# Binder mutations at the strand and helices of a RelE/StbE toxin

The binder covers a surface where an exposed strand runs beside two helices, with hydrophobic side chains in the middle and charged ones around the rim. This surface belongs to an addiction module toxin of the RelE/StbE family from Ligilactobacillus salivarius.

Target sequence: MEEYKVIIGREYIQDYEDLELYLANSSMYESNRKKILDLIDRDLDRLKTSPYIGARLDSRISIPNDYRYLVSGDYLQFYKISNNVVKVYRLVYAKSDYLTTLRL

Starting minibinder, 90 residues: DNSTWLDLPVWRQAQRKFSLLQQLADAVVAGDDERAGEVIEQIKETDARILSEVVANDGEHQLALIKEILDEQFAKAAKVLVEAMEKQNN

Modelled complex:
């Protein structure tokens, strides 16, 4: 069974921490906050064995790019595949201006 | 640029250490020395796993990023402890 090396970018880490802070400041119960983060974590873990499950971003926009993305509830996780390495770039709210975030 | 990337297993251990630092602060606030000791041992185990993963892969740049992240979380936990100590004195 083929496995990929998944590596996480500094900006993704900041995005993740920003989301944690946002959820902690919400009126949401702790169990609901955990469900959101657990879904994001579980989908990220799937990239180790199934990196092609994410849709290609270039199928949705006319700007050439190599991004793929996972849909994790209301959030998108943007990543790229190169050889056996999966580079995870950003974690964003699905309705945000993520093209600006990705610098596209 | 390797200076901006962590291996996923290393990131998972950093997340675990962050949670443990919060638990340590809570145990100290509660005066639960036995729990605090247990959490300290788990933190040591997590640190050993982070070091092992970093040595196995692409060392030095990951250590710098991990340190930066964990220093932020340690500062947050330290604030909780200081605030708790101030309340205890009242």

All structures and effects on binding here are computed predictions, not measurements. Each mutant is built from and compared with the reference, the best design so far, beginning with the starting binder. Mutations always refer to binder residues.

## The paired strands and flanking helices

What does E68D do in the binder's third helix?

Prediction: E68D is predicted to be neutral and is not kept. The shorter aspartate preserves glutamate's salt bridge to target R10 and also rests against it, so either acid seems to serve.

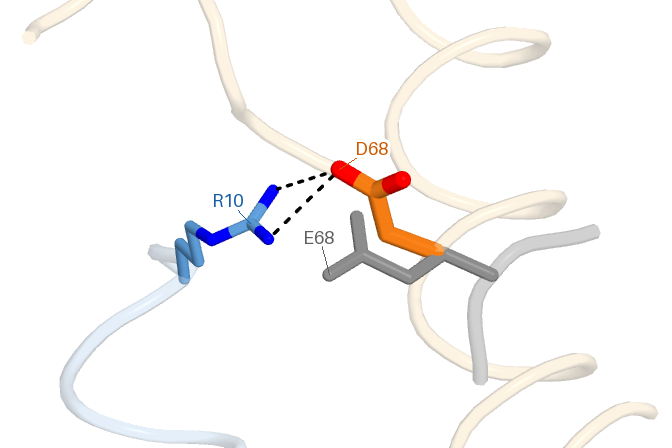
E68D beside target R10, with the old side chain gray, the new one orange and target residues blue. These views use one predicted model apiece and draw its polar contacts as dashes; some don't hold up in repeat predictions, and the text doesn't count them.

How does W5L fare on the binder's strand?

Prediction: W5L makes predicted binding far weaker, and the reference stands. Tryptophan spreads across target I7, I8, G9, K87 and Y89, whereas leucine reaches only I7 and K87. Hydrophobicity apparently falls short unless the side chain spans this patch.

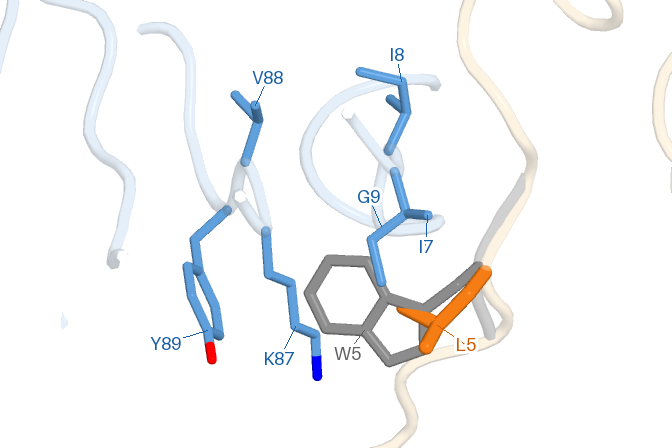
W5L with target I7, I8, G9 and K87 to Y89.

What follows when R12F removes a charge from the binder's first helix?

Prediction: R12F comes out level in the prediction and is set aside. Arginine forms salt bridges with target D41 and D45 and hydrogen-bonds to the D41 backbone. Phenylalanine instead lies against D41, L44 and D45, and this packing may offset the lost polar bonds.

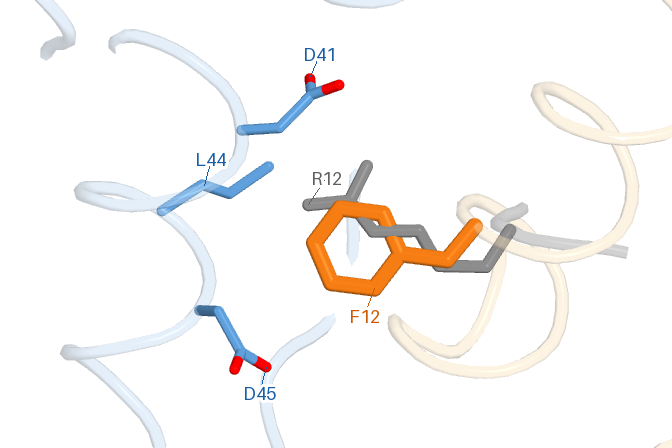
R12F with target D41, L44 and D45.

What if W5F+W11L replaces two tryptophans?

Prediction: W5F+W11L underperforms in silico and is dropped. Binder F5 keeps the tryptophan's partners, while L11 retains target I8 and I13 but loses Y16. Since the mutations arrive together, neither can be blamed alone.

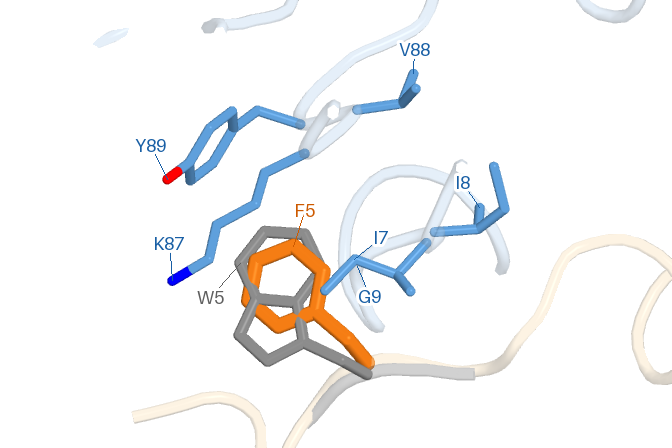
W5F with target I7, I8, G9 and K87 to Y89.

How does R12P+E68L compare with the reference?

Prediction: R12P+E68L comes out far behind in the prediction and is discarded. This mutant cannot be placed reliably on the target, so its contacts are unknown. Both mutations remove side chains that formed salt bridges, and proline may also distort the binder's helix.

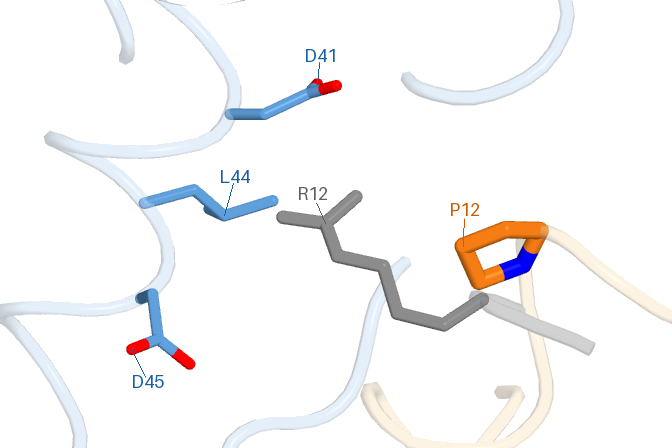
R12P with target D41, L44 and D45.

What does L6V+D7P do to the binder's strand?

Prediction: L6V+D7P leaves predicted affinity about the same, so the reference stays. Valine keeps leucine's backbone hydrogen bond to target I8 and its contact with I13. Proline gives up aspartate's salt bridge to target K5 and only grazes V6 and I7.

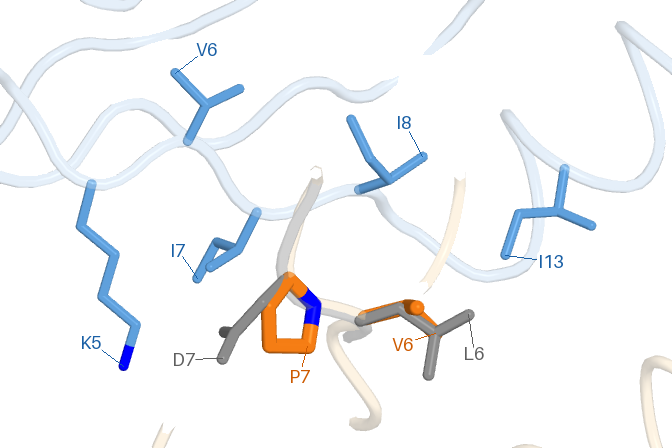
L6V+D7P with target K5 to I8 and I13.

Does S3E, in the binder's opening loop, change anything?

Prediction: S3E is predicted to be neutral and is left out. Serine only brushes target R10, and glutamate finds no lasting partner despite that nearby positive charge.

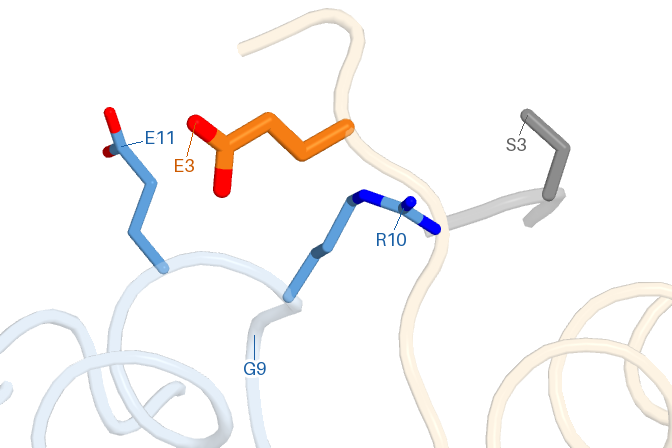
S3E near target G9, R10 and E11, with the old binder overlaid on the new pose.

What happens when L6I shifts the side chain's branch point?

Prediction: L6I performs like the reference in silico and is not adopted. Its packing moves from target I13 to I8, while the backbone hydrogen bond to I8 persists. The position seems to accept several aliphatic shapes.

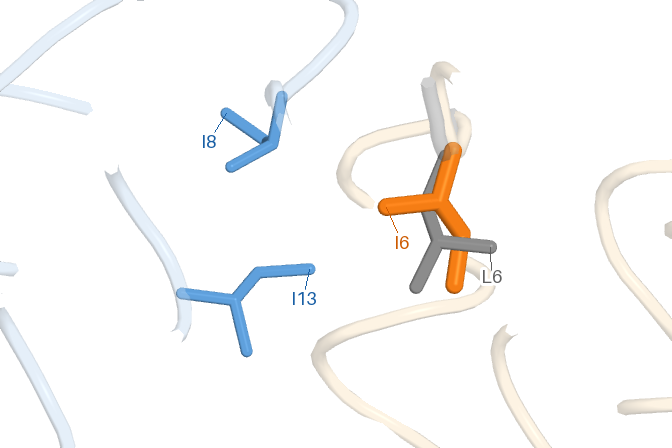
L6I with target I8 and I13.

How does the combination W5F+D7P fare?

Prediction: W5F+D7P outperforms in silico and becomes the reference. Phenylalanine covers the same patch as tryptophan, while proline loses the salt bridge to target K5. Elsewhere, binder N2 gains a hydrogen bond to target K87, and binder E72 and K76 form salt bridges with target R10 and E17, respectively. Proline may hold the backbone in a suitable shape, but neither mutation is tested alone, so the credit belongs to the pair.

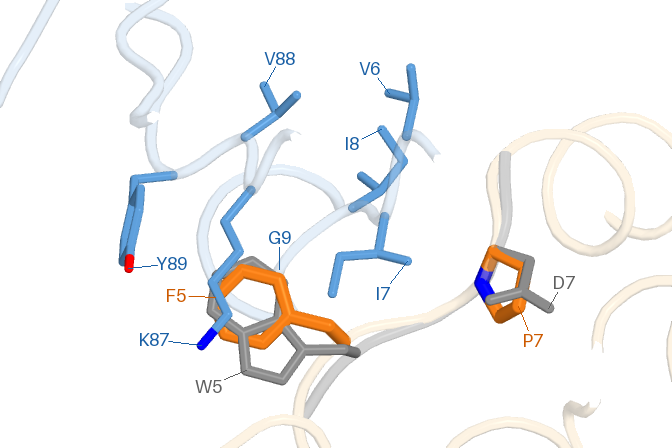
W5F+D7P with target V6 to G9 and K87 to Y89.

## The rim of the target's sheet

What does P7I do at the end of the binder's strand?

Prediction: With P7I, predicted affinity decreases, so proline stays. Isoleucine packs against target I7, which proline only skims, but binder L65 loses contact with target R10. Backbone shape may matter more here than local packing.

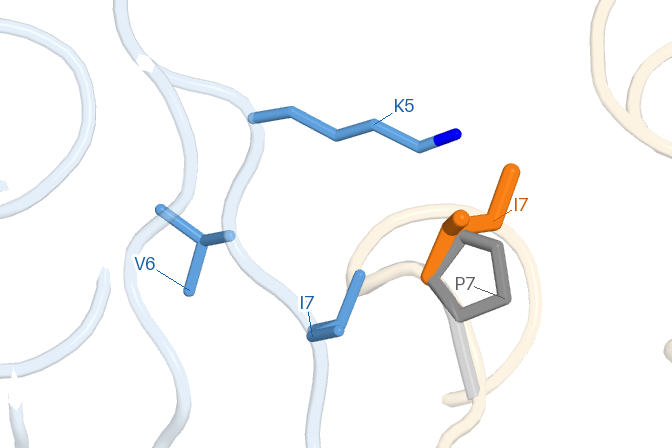
P7I with target K5, V6 and I7.

What if N2D places a negative charge near target K87?

Prediction: N2D leaves predicted binding essentially unchanged and is not retained. The hydrogen bond to K87 becomes a salt bridge, whose attraction may be offset by the cost of drawing charges away from water.

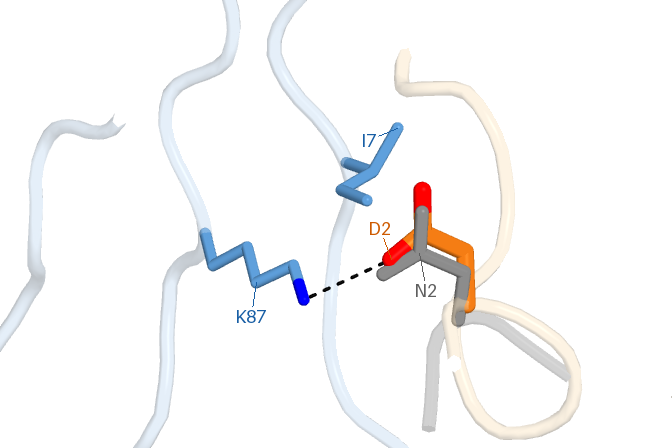
N2D with target I7 and K87.

How does the aromatic substitution P7F compare?

Prediction: P7F is predicted to be deleterious and is rejected. The ring makes fuller contact with target K5 and I7 than proline does, yet binder L65 and I69 lose their packing against target R10 and I13. As with isoleucine, a local gain accompanies a loss along the binder's third helix.

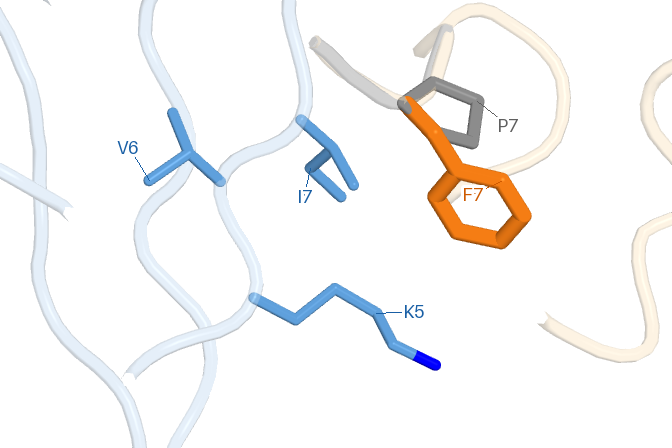
P7F with target K5, V6 and I7.

## The helical face and adjoining strand

What is the effect of R12Y?

Prediction: R12Y weakens predicted binding, and arginine remains. Tyrosine loses the bonds to target D41 and D45 and makes no stable contact in return. Phenylalanine does pack here in the earlier reference, which may explain why the two rings fare differently.

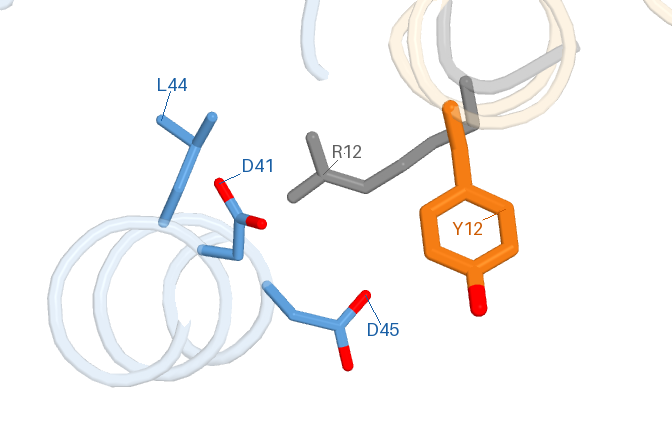
R12Y with target D41, L44 and D45.

What does Q22L do farther along the binder's first helix?

Prediction: Q22L is predicted to be beneficial and joins the reference. Glutamine has no consistent partner, whereas leucine meets target L21, plausibly extending the hydrophobic interface. Binder P7 also settles against target K5.

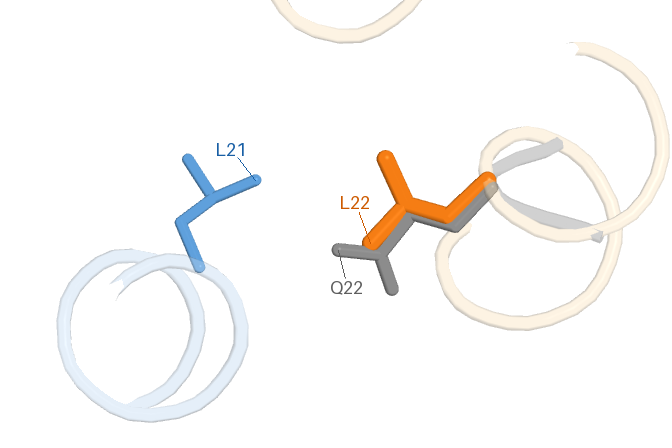
Q22L with target L21, the old binder overlaid on the new pose.

How does L6H fare in the paired strand?

Prediction: L6H lowers predicted affinity sharply and is discarded. Histidine keeps both the backbone bond to target I8 and the packing against I13, so the contacts do not explain the drop. A polar ring may suit these hydrophobic neighbours less well than leucine, isoleucine or valine.

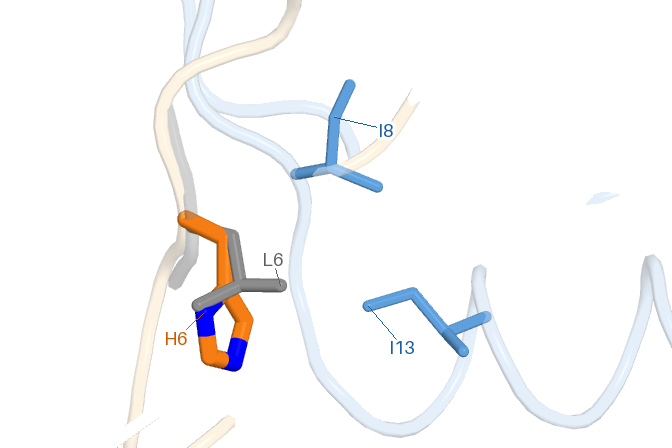
L6H with target I8 and I13.

Does S19N matter opposite target E20?

Prediction: S19N ties with the reference in silico, and serine is kept. Both polar side chains make only glancing contact with E20, so little changes at the interface.

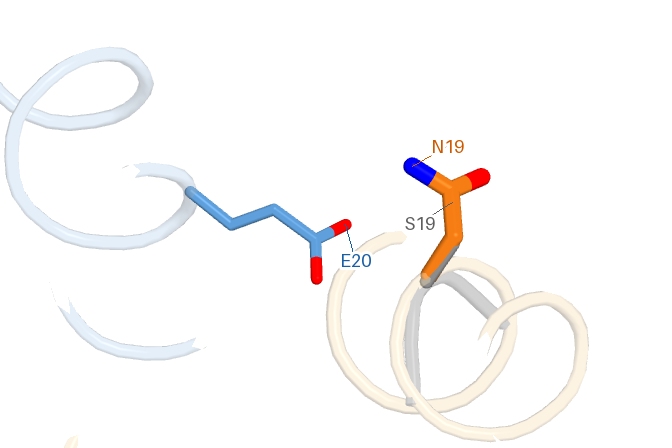
S19N with target E20.

What happens when W11V shrinks a side chain in the binder's first helix?

Prediction: With W11V, predicted affinity increases, and this mutant becomes the reference. Tryptophan touches target I8, Y12, I13, Y16 and L44, while valine keeps only I8 and I13. Meanwhile, binder Q73 gains packing against target E17, and binder K76 a salt bridge to target D18. The smaller residue may let the third helix settle differently. Leucine keeps the same partners as valine in the unfavorable W5F+W11L mutant, however, so shape or the surrounding sequence probably matters too.

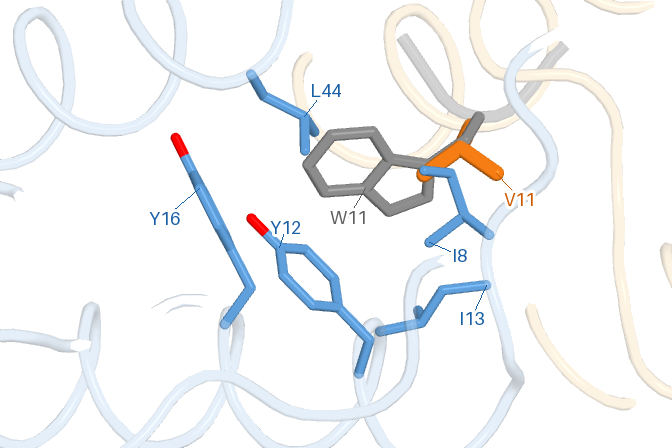
W11V with target I8, Y12, I13, Y16 and L44.

What if F5M swaps the ring for a flexible chain?

Prediction: F5M is predicted to be neutral, and phenylalanine stays. Methionine reaches the same target residues, including I8, G9 and Y89, which leucine misses. This suggests that coverage counts for more than aromaticity.

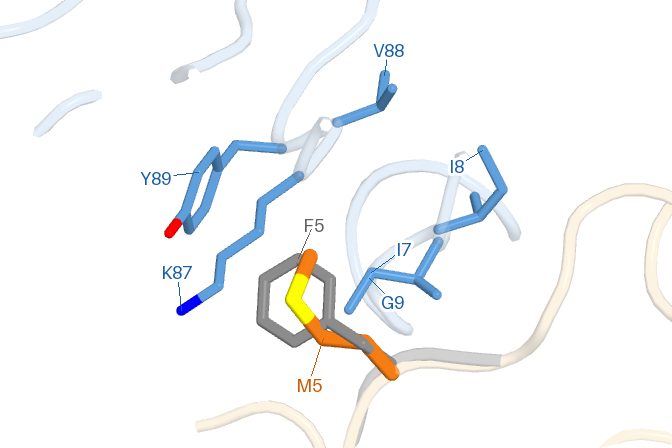
F5M with target I7, I8, G9 and K87 to Y89.

## The whole interface

The best design overall carries W5F+D7P+W11V+Q22L. Its interface is modelled with confidence, and its predicted binding is far stronger than that of the starting binder.

Final sequence: DNSTFLPLPVVRQAQRKFSLLLQLADAVVAGDDERAGEVIEQIKETDARILSEVVANDGEHQLALIKEILDEQFAKAAKVLVEAMEKQNN

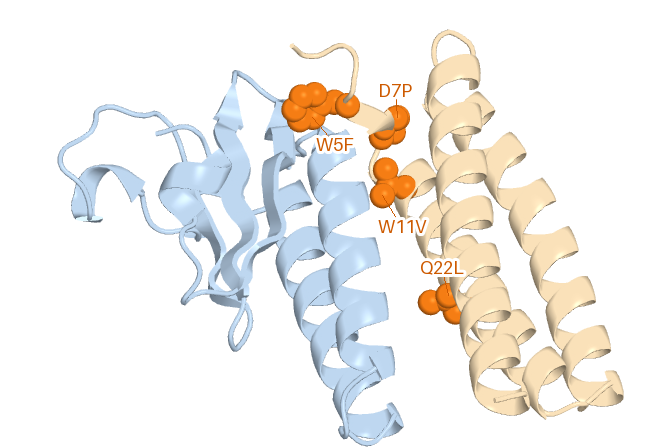
The final complex, with the target pale blue, the binder pale orange and side chains that differ from the start as orange spheres.

The predictions favor a binder whose positions 4, 6 and 8 make backbone hydrogen bonds to target R10, I8 and V6. Binder position 5 needs enough reach to span target I7, I8, G9, K87 and Y89, as phenylalanine, methionine and tryptophan do. An aliphatic residue suits position 6, and proline suits position 7.

On the binder's first helix, they favor valine at 11, leucine at 22 against target L21, and a residue at 12, such as arginine, that engages target D41 and D45. The third helix supplies complementary charges, with binder E68 and E72 facing target R10 and binder K76 facing target E17 and D18.

The predictions argue against leucine at binder position 5, histidine at 6, isoleucine or phenylalanine at 7 and tyrosine at 12, as well as the pairs W5F+W11L and R12P+E68L.